Reshaping a helical minibinder against a sigma-70 family protein

The starting design was a three-helix minibinder of 63 residues, lying across a largely helical surface of a sigma-70 family RNA polymerase sigma factor from Kriegella aquimaris. All structures and outcomes here were computed, so any change in binding is a prediction rather than a measurement.

Target sequence: MPHIDQEKVILIRNDRSCFEGVYKTCKPLAMGFMRKQINLGTPQVSLDDIYQDALIVLYEKILDNSFTLSCSIQTYVNSVCRNMLLKKLRDNPKHTEIKGDFDPNISDDLGEENIKDRKFEALKWAFEELSRGGGKCAEMLKLFWYKKNSIKQLTDFFSYENDETTKVQKSKCQKRLKKIATNYILQVT

Starting binder sequence: NPEAREREKIFRAAVFLIRLYSIVFDGDEGPSDEEIEQAAAEFLKKHPKSFMRRLESVIRALQ

This is the structural model for those sequences.
Amino acid sequence: MPHIDQEKVILIRNDRSCFEGVYKTCKPLAMGFMRKQINLGTPQVSLDDIYQDALIVLYEKILDNSFTLSCSIQTYVNSVCRNMLLKKLRDNPKHTEIKGDFDPNISDDLGEENIKDRKFEALKWAFEELSRGGGKCAEMLKLFWYKKNSIKQLTDFFSYENDETTKVQKSKCQKRLKKIATNYILQVT
Amino acid sequence: NPEAREREKIFRAAVFLIRLYSIVFDGDEGPSDEEIEQAAAEFLKKHPKSFMRRLESVIRALQ
């Protein structure tokens, strides 16, 4: 009953760094699968965000020792992506038949709160990593978002040339936080 | 009132993390401070014990 890809599930349980290969390998086909479903005037959805969330579900399932893969990893990923896409489309009553490589029996019904919890843990860890790294990003985000300092106050505090430079630096700090948090969620470096 | 001061620190840390969550995972700085504060208050009501544990290191970093 287990699919041959169950060997990859076991490998990832023993070495979490192996998950990055799955993330990279599954992405092109899963993105293509989803694009085919929405190019008929569907409301704006972020397919990259759906893919990332689907891979969080897969990662959590792999860590559950009771999980056994009965289809390919690609089919599993596509199936979770389909379920998440359908949830985002349900305010549009036009039903589009979803075609492609998926298994309609695969469920992600436990995934949404687990995804949020995982993202929150990743964010906490990423902010701690920013703080530990000795750069100015953690202080800048704290001063702006926690202490409610203005951009002008940050420009003075960090001795930047002007407020526009400060805005660029704040944006770079927020992008770095996102990268650290995203890497933590998927355990990529 | 020390108890009220502690609840305020926890609330402010939660507000901060919910704001960062919106920026990082929703790609959105648009919610007002009032909207973020409401979301934090609701989140703390739902998960007070586990959320407290998650906030401890952030509260220390914000000190």

The binder's first helix presented Phe16, Leu17, Leu20, Tyr21 and Val24 to a hydrophobic face that included the target's Phe120, Leu123, Phe127, Trp145 and Leu177. Its third helix ran alongside, while Glu29, Asp33 and Arg54 formed salt bridges. Swaps always refer to the binder, and residues numbered above 63 belong to the target. Each trial was compared with the working design, the best found up to that point.

The first trial, A13S+L17Y+V24H+R54M, was predicted to be severely damaging. Leu17 and Val24 had both rested against Leu123, and Arg54 had paired with Asp117 and Glu121. Larger, more polar rings and a lost positive charge may all have contributed, but the variant could not be placed reliably on the target, leaving the cause unresolved.

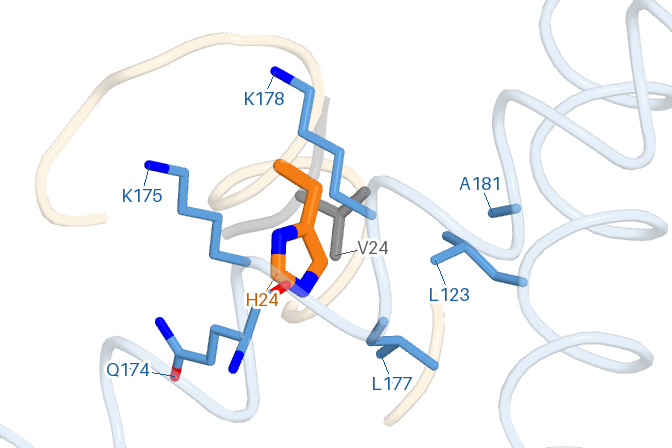
V24H near the target's Leu123, Leu177 and Lys178, with the old side chain gray, the new one orange and target residues blue. In every panel, a dashed line is a polar contact in that particular model; a bond that most other predictions lack is treated as absent in the text.

E29R ranked lower than the working design. From its loop, Glu29 had lain against Trp145, paired with Lys170 and hydrogen-bonded to Gln174. Arginine held no lasting contact, and the binder's Ser57 also lost its hydrogen bond to Glu128. The site beside Lys170 probably called for a negative charge.

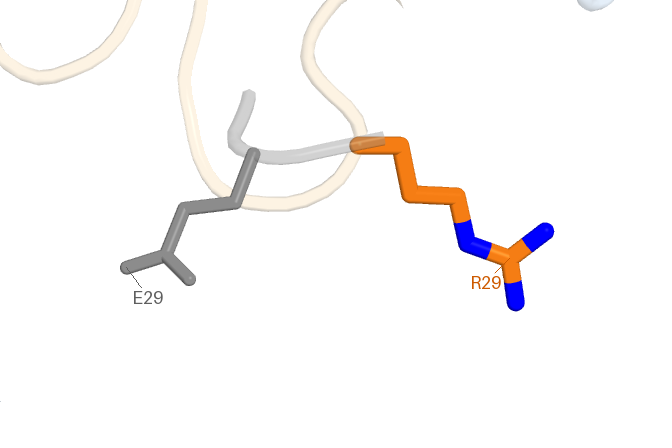
E29R, with the old binder laid onto the new pose.

With F25E+L62Y, the modelled interface deteriorated sharply. Phe25 had covered Lys119 and Ile185, whereas glutamate found no stable partner. At the end of the third helix, Tyr62 reached Phe127 and Ser131 but gave up leucine's contact with Tyr146 and backbone hydrogen bond to Lys142. The binder shifted, drawing Val24 away from Leu123 and Leu177.

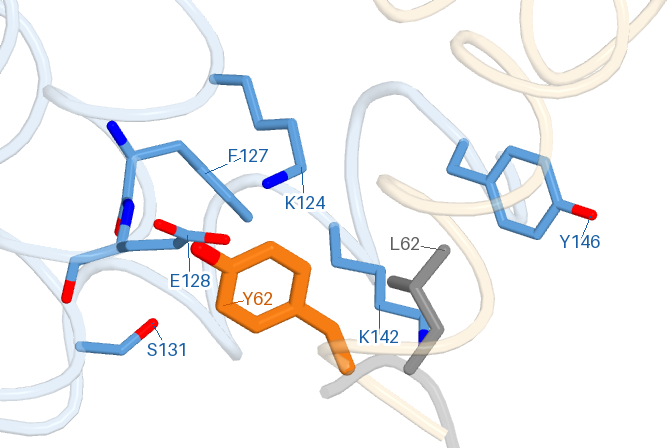
L62Y among the target's Phe127, Ser131, Lys142 and Tyr146.

A61L was predicted to be advantageous. In the third helix, Ala61 had touched only Phe127; leucine extended to Glu128 and Ser131, and neighbouring Leu62 now met Phe127 too. The larger nonpolar side chain apparently filled space that alanine had left open. Leu61 entered the working design.

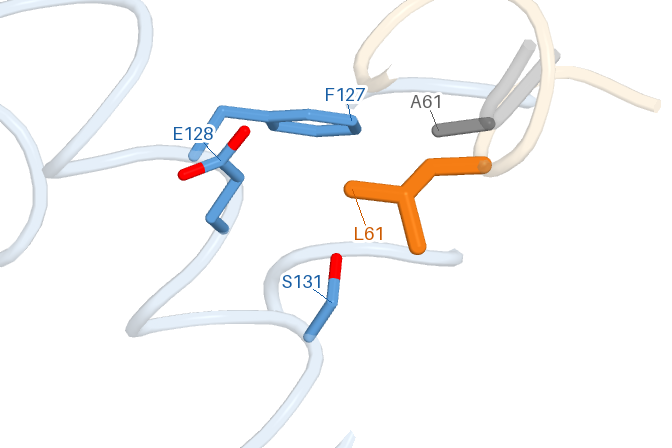
A61L beside the target's Phe127, Glu128 and Ser131.

E29N scored below the working design. Asparagine kept none of glutamate's contacts with Trp145, Lys170 and Gln174, and the binder moved. Since a shorter, neutral replacement fared poorly, as arginine had, the carboxylate and its reach seemed to matter more than polarity alone.

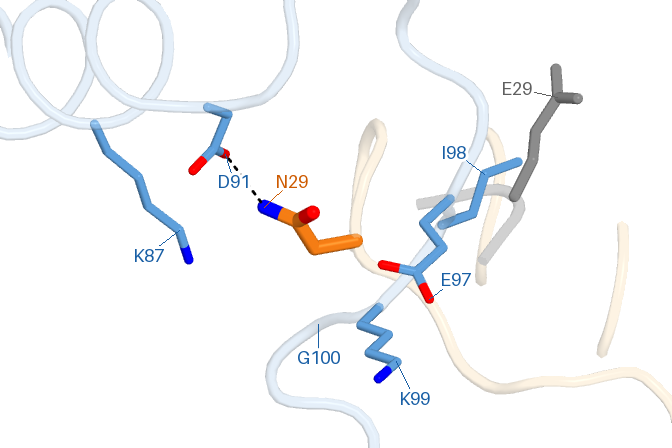
E29N, with the old binder laid onto the new pose and the target's Lys87, Asp91 and Glu97 to Gly100 drawn.

The modelled interface improved with I18Q+F43R. In the second helix, Arg43 preserved phenylalanine's packing against Phe120 and added a salt bridge to Glu113, which also gained a hydrogen bond from the binder's His47. Gln18 only grazed Phe120, where isoleucine had packed. Arginine's hydrocarbon stem and charged tip plausibly suited this aromatic and acidic boundary, although neither swap was tested alone. Both were carried forward.

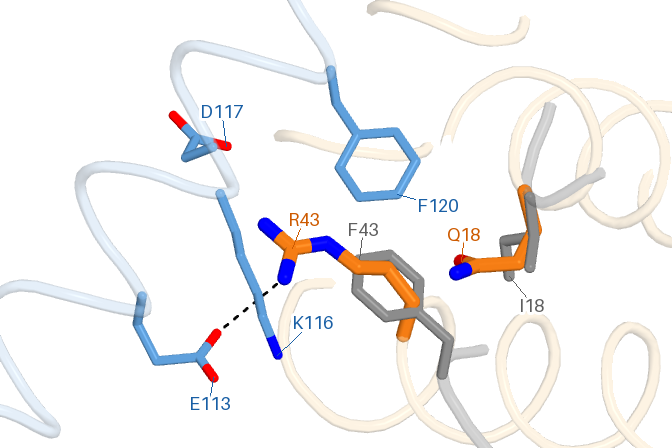
F43R and I18Q near the target's Glu113, Lys116, Asp117 and Phe120.

F16W+D26A+K46E+L61G ranked far lower. Trp16 retained most of phenylalanine's partners but lost Leu141, and Gly61 exchanged leucine's packing for a backbone hydrogen bond to Lys142. Positions 26 and 46 had no persistent contacts before or after. Leu17 and Leu20 also lost their hold on Leu123 and Leu177, respectively, suggesting a looser hydrophobic centre.

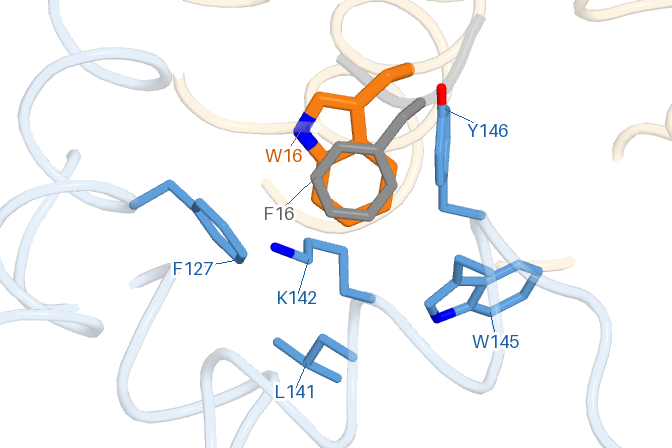
F16W among the target's Phe127, Leu141, Lys142, Trp145 and Tyr146.

R19W+V24Q was expected to hurt binding considerably. Arg19 had rested on Trp145, near the like-charged Lys148; tryptophan reached further, to Leu141, Gln174 and Leu177. Gln24 replaced valine's nonpolar packing with a backbone hydrogen bond to Lys178. The binder shifted, and Phe16 left Leu141, Lys142 and Tyr146, so the new contacts seemed to come at the expense of established ones.

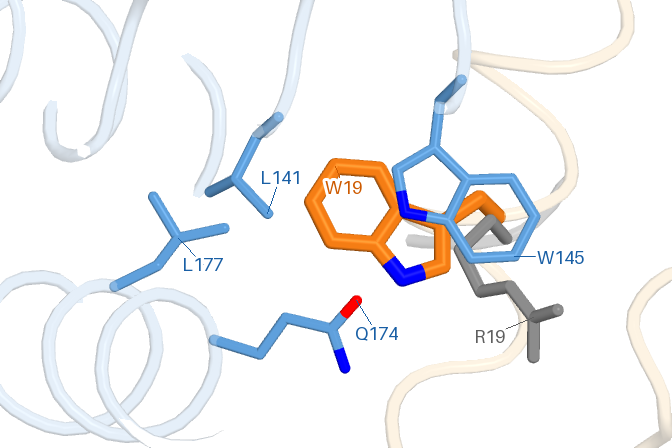
R19W near the target's Leu141, Trp145, Gln174 and Leu177, with the old binder laid onto the new pose.

R19I+F51Y also scored far below the working design. Ile19 still touched Trp145, but Tyr51 abandoned phenylalanine's contact with Phe120. In the altered pose, Glu29 parted from Trp145 and Lys170. Whatever was gained by removing the positive charge near Lys148 evidently did not offset these losses.

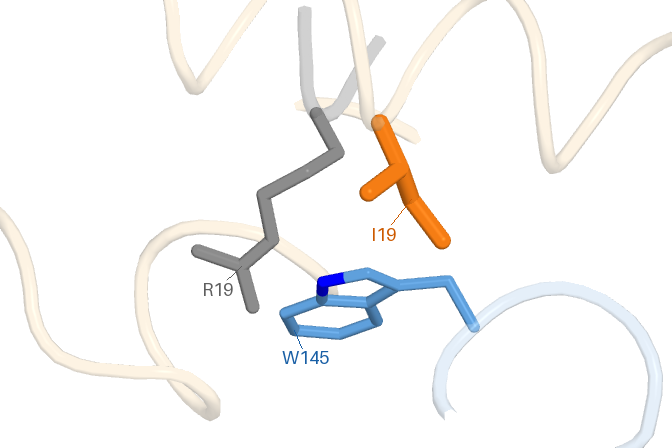
R19I beside the target's Trp145, with the old binder laid onto the new pose.

Y21I+I23H+F25L+R54E was predicted to be damaging. The smaller Ile21 and Leu25 no longer reached Lys116 and Ile185, respectively, and His23 kept Trp145 but lost Gln174. Glu54 gave up arginine's salt bridges to Asp117 and Glu121 and put a negative charge beside the latter. Reduced coverage and repulsion were both plausible causes.

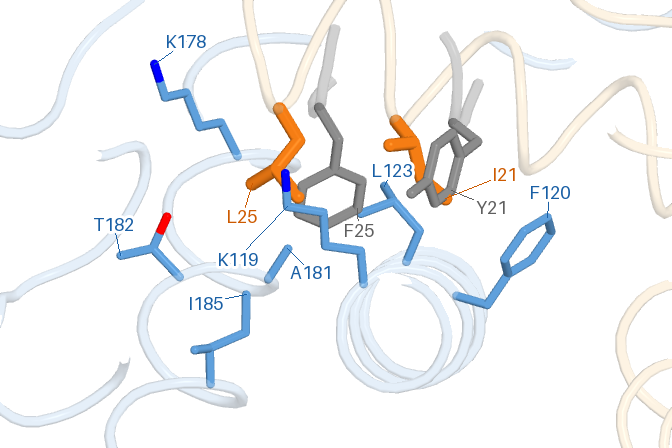
F25L and Y21I near the target's Lys119, Phe120, Leu123 and Ile185.

Under V24I+F25Y+R43Y+R54K, the modelled interface deteriorated greatly. Ile24 stayed on Leu123 but lost Leu177, and Tyr25 made only glancing contacts where phenylalanine had packed firmly. Tyr43 lost both Phe120 and the salt bridge to Glu113, while Lys54 paired with Asp117 but not Glu121. Nonpolar packing and charge pairing thus appeared to weaken together.

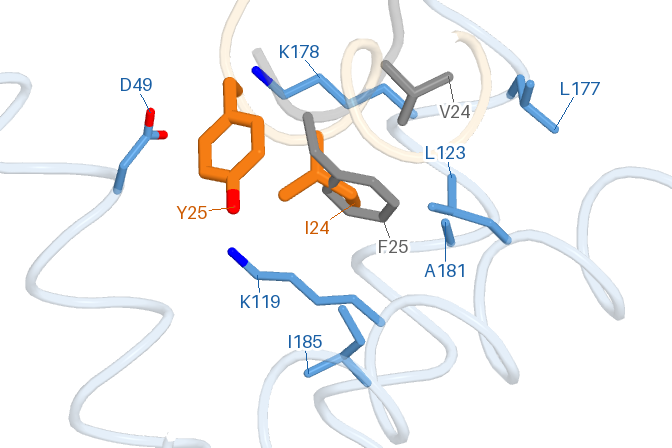
V24I and F25Y near the target's Lys119, Leu123, Leu177, Lys178 and Ile185.

S57T was predicted to be tolerated, ranking about level with the working design. Threonine, with its extra methyl group, traded serine's hydrogen bond to Glu128 for packing against Lys124, while Leu61 slipped off Ser131. The changes apparently balanced, and Ser57 stayed in place.

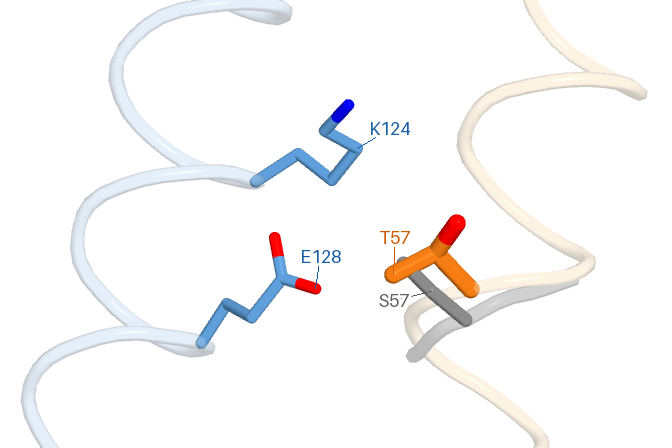
S57T beside the target's Lys124 and Glu128.

L17A+L20F+F51L+L61N ranked much lower. Phe20 added Phe127, Leu141 and Trp145 to leucine's partners, and Leu51 remained on Phe120. However, Ala17 fell short of Leu123, polar Asn61 lost leucine's packing around Phe127, and Phe16 was separated from Leu141. Extra bulk at one position did not seem to compensate for gaps elsewhere.

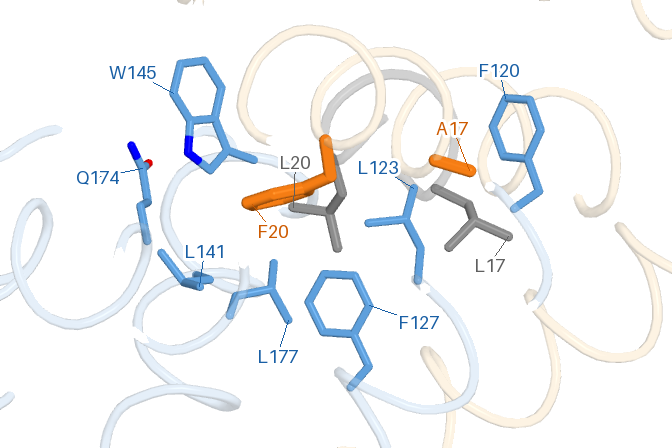
L20F and L17A against the target's Phe120, Leu123, Phe127, Leu141, Trp145 and Leu177.

F16K+Y21F+I23P+F51L was expected to hurt severely, and no reliable bound arrangement emerged. Lysine put a charge where Phe16 had nestled among Phe127, Leu141 and Trp145, and proline, replacing the isoleucine beside Trp145 and Gln174, could have disrupted the first helix. These were likelier causes than the milder swaps at 21 and 51, both positions facing Phe120, but none was isolated.

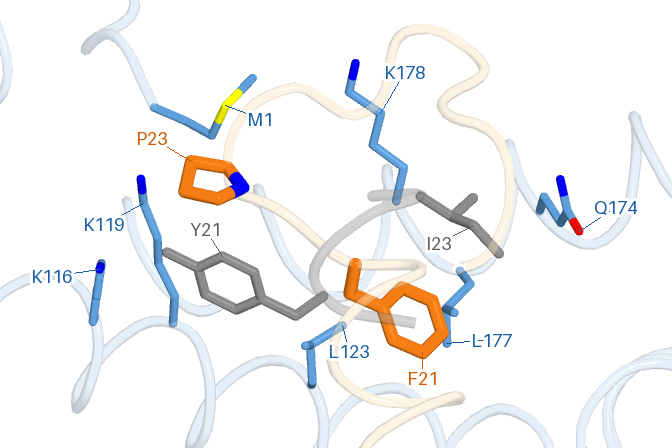
Y21F and I23P near the target's Lys119, Leu123, Gln174 and Leu177, with the variant laid onto the earlier design's pose.

V24W+L62D was predicted to be highly damaging. Trp24 spread onto Lys119, Ala181 and Ile185 but lost valine's contact with Leu177. Asp62 formed a salt bridge with Lys147 while relinquishing Phe127 and Lys142. The binder shifted, pulling Phe16 off Leu141 and Leu17 off Leu123, perhaps because the large ring could not fit the original seat.

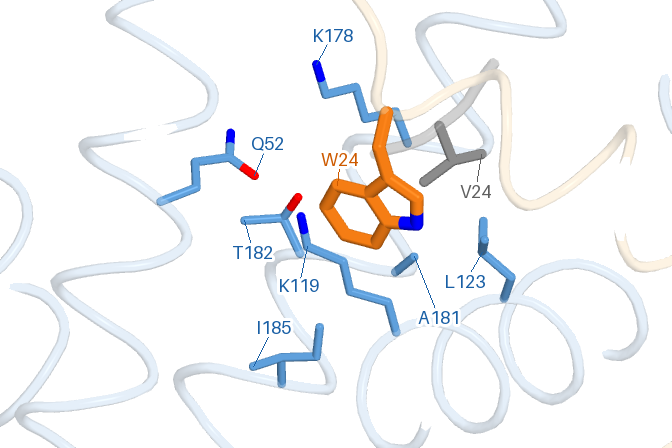
V24W near the target's Lys119, Leu123, Lys178, Ala181 and Ile185, with the old binder laid onto the new pose.

Q18Y+D33Q ranked lower. Tyr18 lay more fully against Phe120 than glutamine had, but neutral Gln33 could not sustain aspartate's salt bridge with Lys148. Leu17 also left Leu123, and Glu29 left Trp145. The added aromatic contact was apparently outweighed.

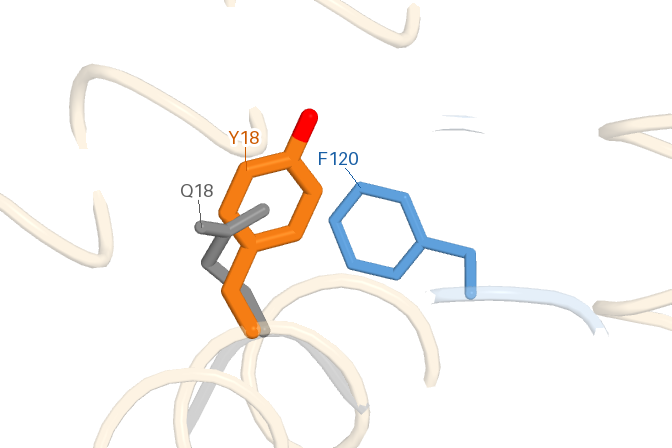
Q18Y beside the target's Phe120.

R19F+L62D scored well below the working design. Phe19 reached Leu141, Gln174 and Leu177, as tryptophan had, and Asp62 again traded Phe127 and Lys142 for Lys147. The binder moved, and Phe16 lost Leu141 and Lys142. An aromatic ring at 19 may have competed with Phe16 for space, although its effect was never separated from other swaps.

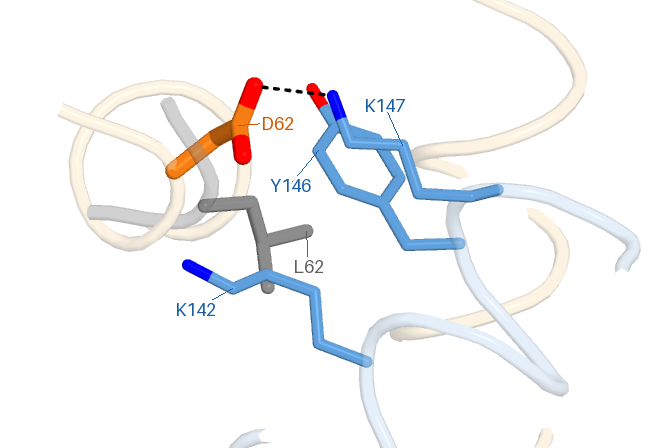
L62D near the target's Lys142, Tyr146 and Lys147, with the old binder laid onto the new pose.

I23V+K46R+R54K+S57T was expected to help. Val23 and Lys54 preserved their predecessors' contacts, this time including the salt bridge to Glu121. Arg46 paired with Glu113, where lysine had found no steady partner, and the binder's Ser50 gained a hydrogen bond to Asp117. Thr57 packed against Lys124 and Glu128 in place of serine's hydrogen bond. As S57T alone had been neutral, fuller engagement of the acidic patch was a plausible, though unproven, explanation. All four swaps were kept.

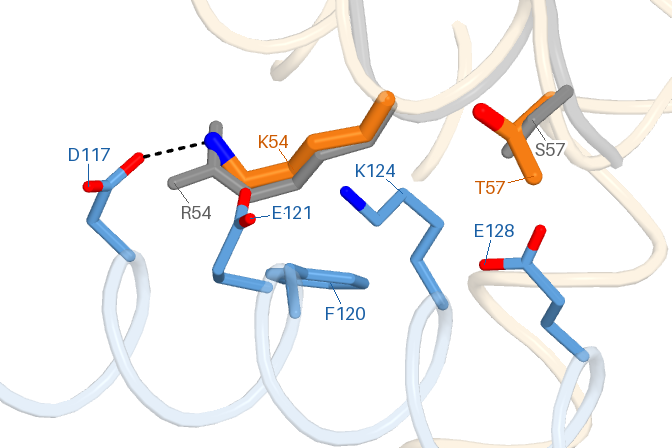
R54K and S57T along the target's Asp117, Phe120, Glu121, Lys124 and Glu128.

This design, carrying I18Q+I23V+F43R+K46R+R54K+S57T+A61L, was the best overall. It ranked far higher than the start, and its interface was predicted with confidence.

Final binder sequence: NPEAREREKIFRAAVFLQRLYSVVFDGDEGPSDEEIEQAAAERLKRHPKSFMRKLETVIRLLQ

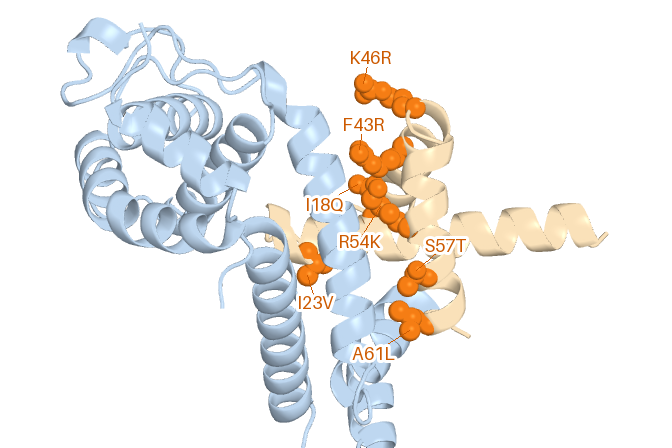
The final complex, with the target pale blue, the binder pale orange and side chains that differ from the start as orange spheres.

The predictions favored a binder that kept its hydrophobic centre and built outward from it. Phe16 sat among Phe127, Leu141 and Trp145; Leu17, Leu20 and Val24 supplied compact aliphatic packing around Leu123; and Tyr21, Phe25 and Phe51 covered the neighbouring surface from Lys119 and Phe120 to Ile185. Leucines at 61 and 62 extended the packing over Phe127. At the margins, the predictions favored complementary charge: basic side chains at 43, 46 and 54 facing Glu113, Asp117 and Glu121, and acidic ones at 29 and 33 facing Lys170 and Lys148. Position 57 accepted serine or threonine.

The changes to avoid were loss or reversal of those charges, aromatic bulk at 19, larger or polar residues at 24, and small or polar replacements for the interface leucines. Only the preferences at 29, 57 and 61 rested on single swaps; the rest were inferred from contacts and combinations. Repeatedly, new contacts brought no predicted benefit when Phe16 was drawn away from Leu141 or Leu17 from Leu123.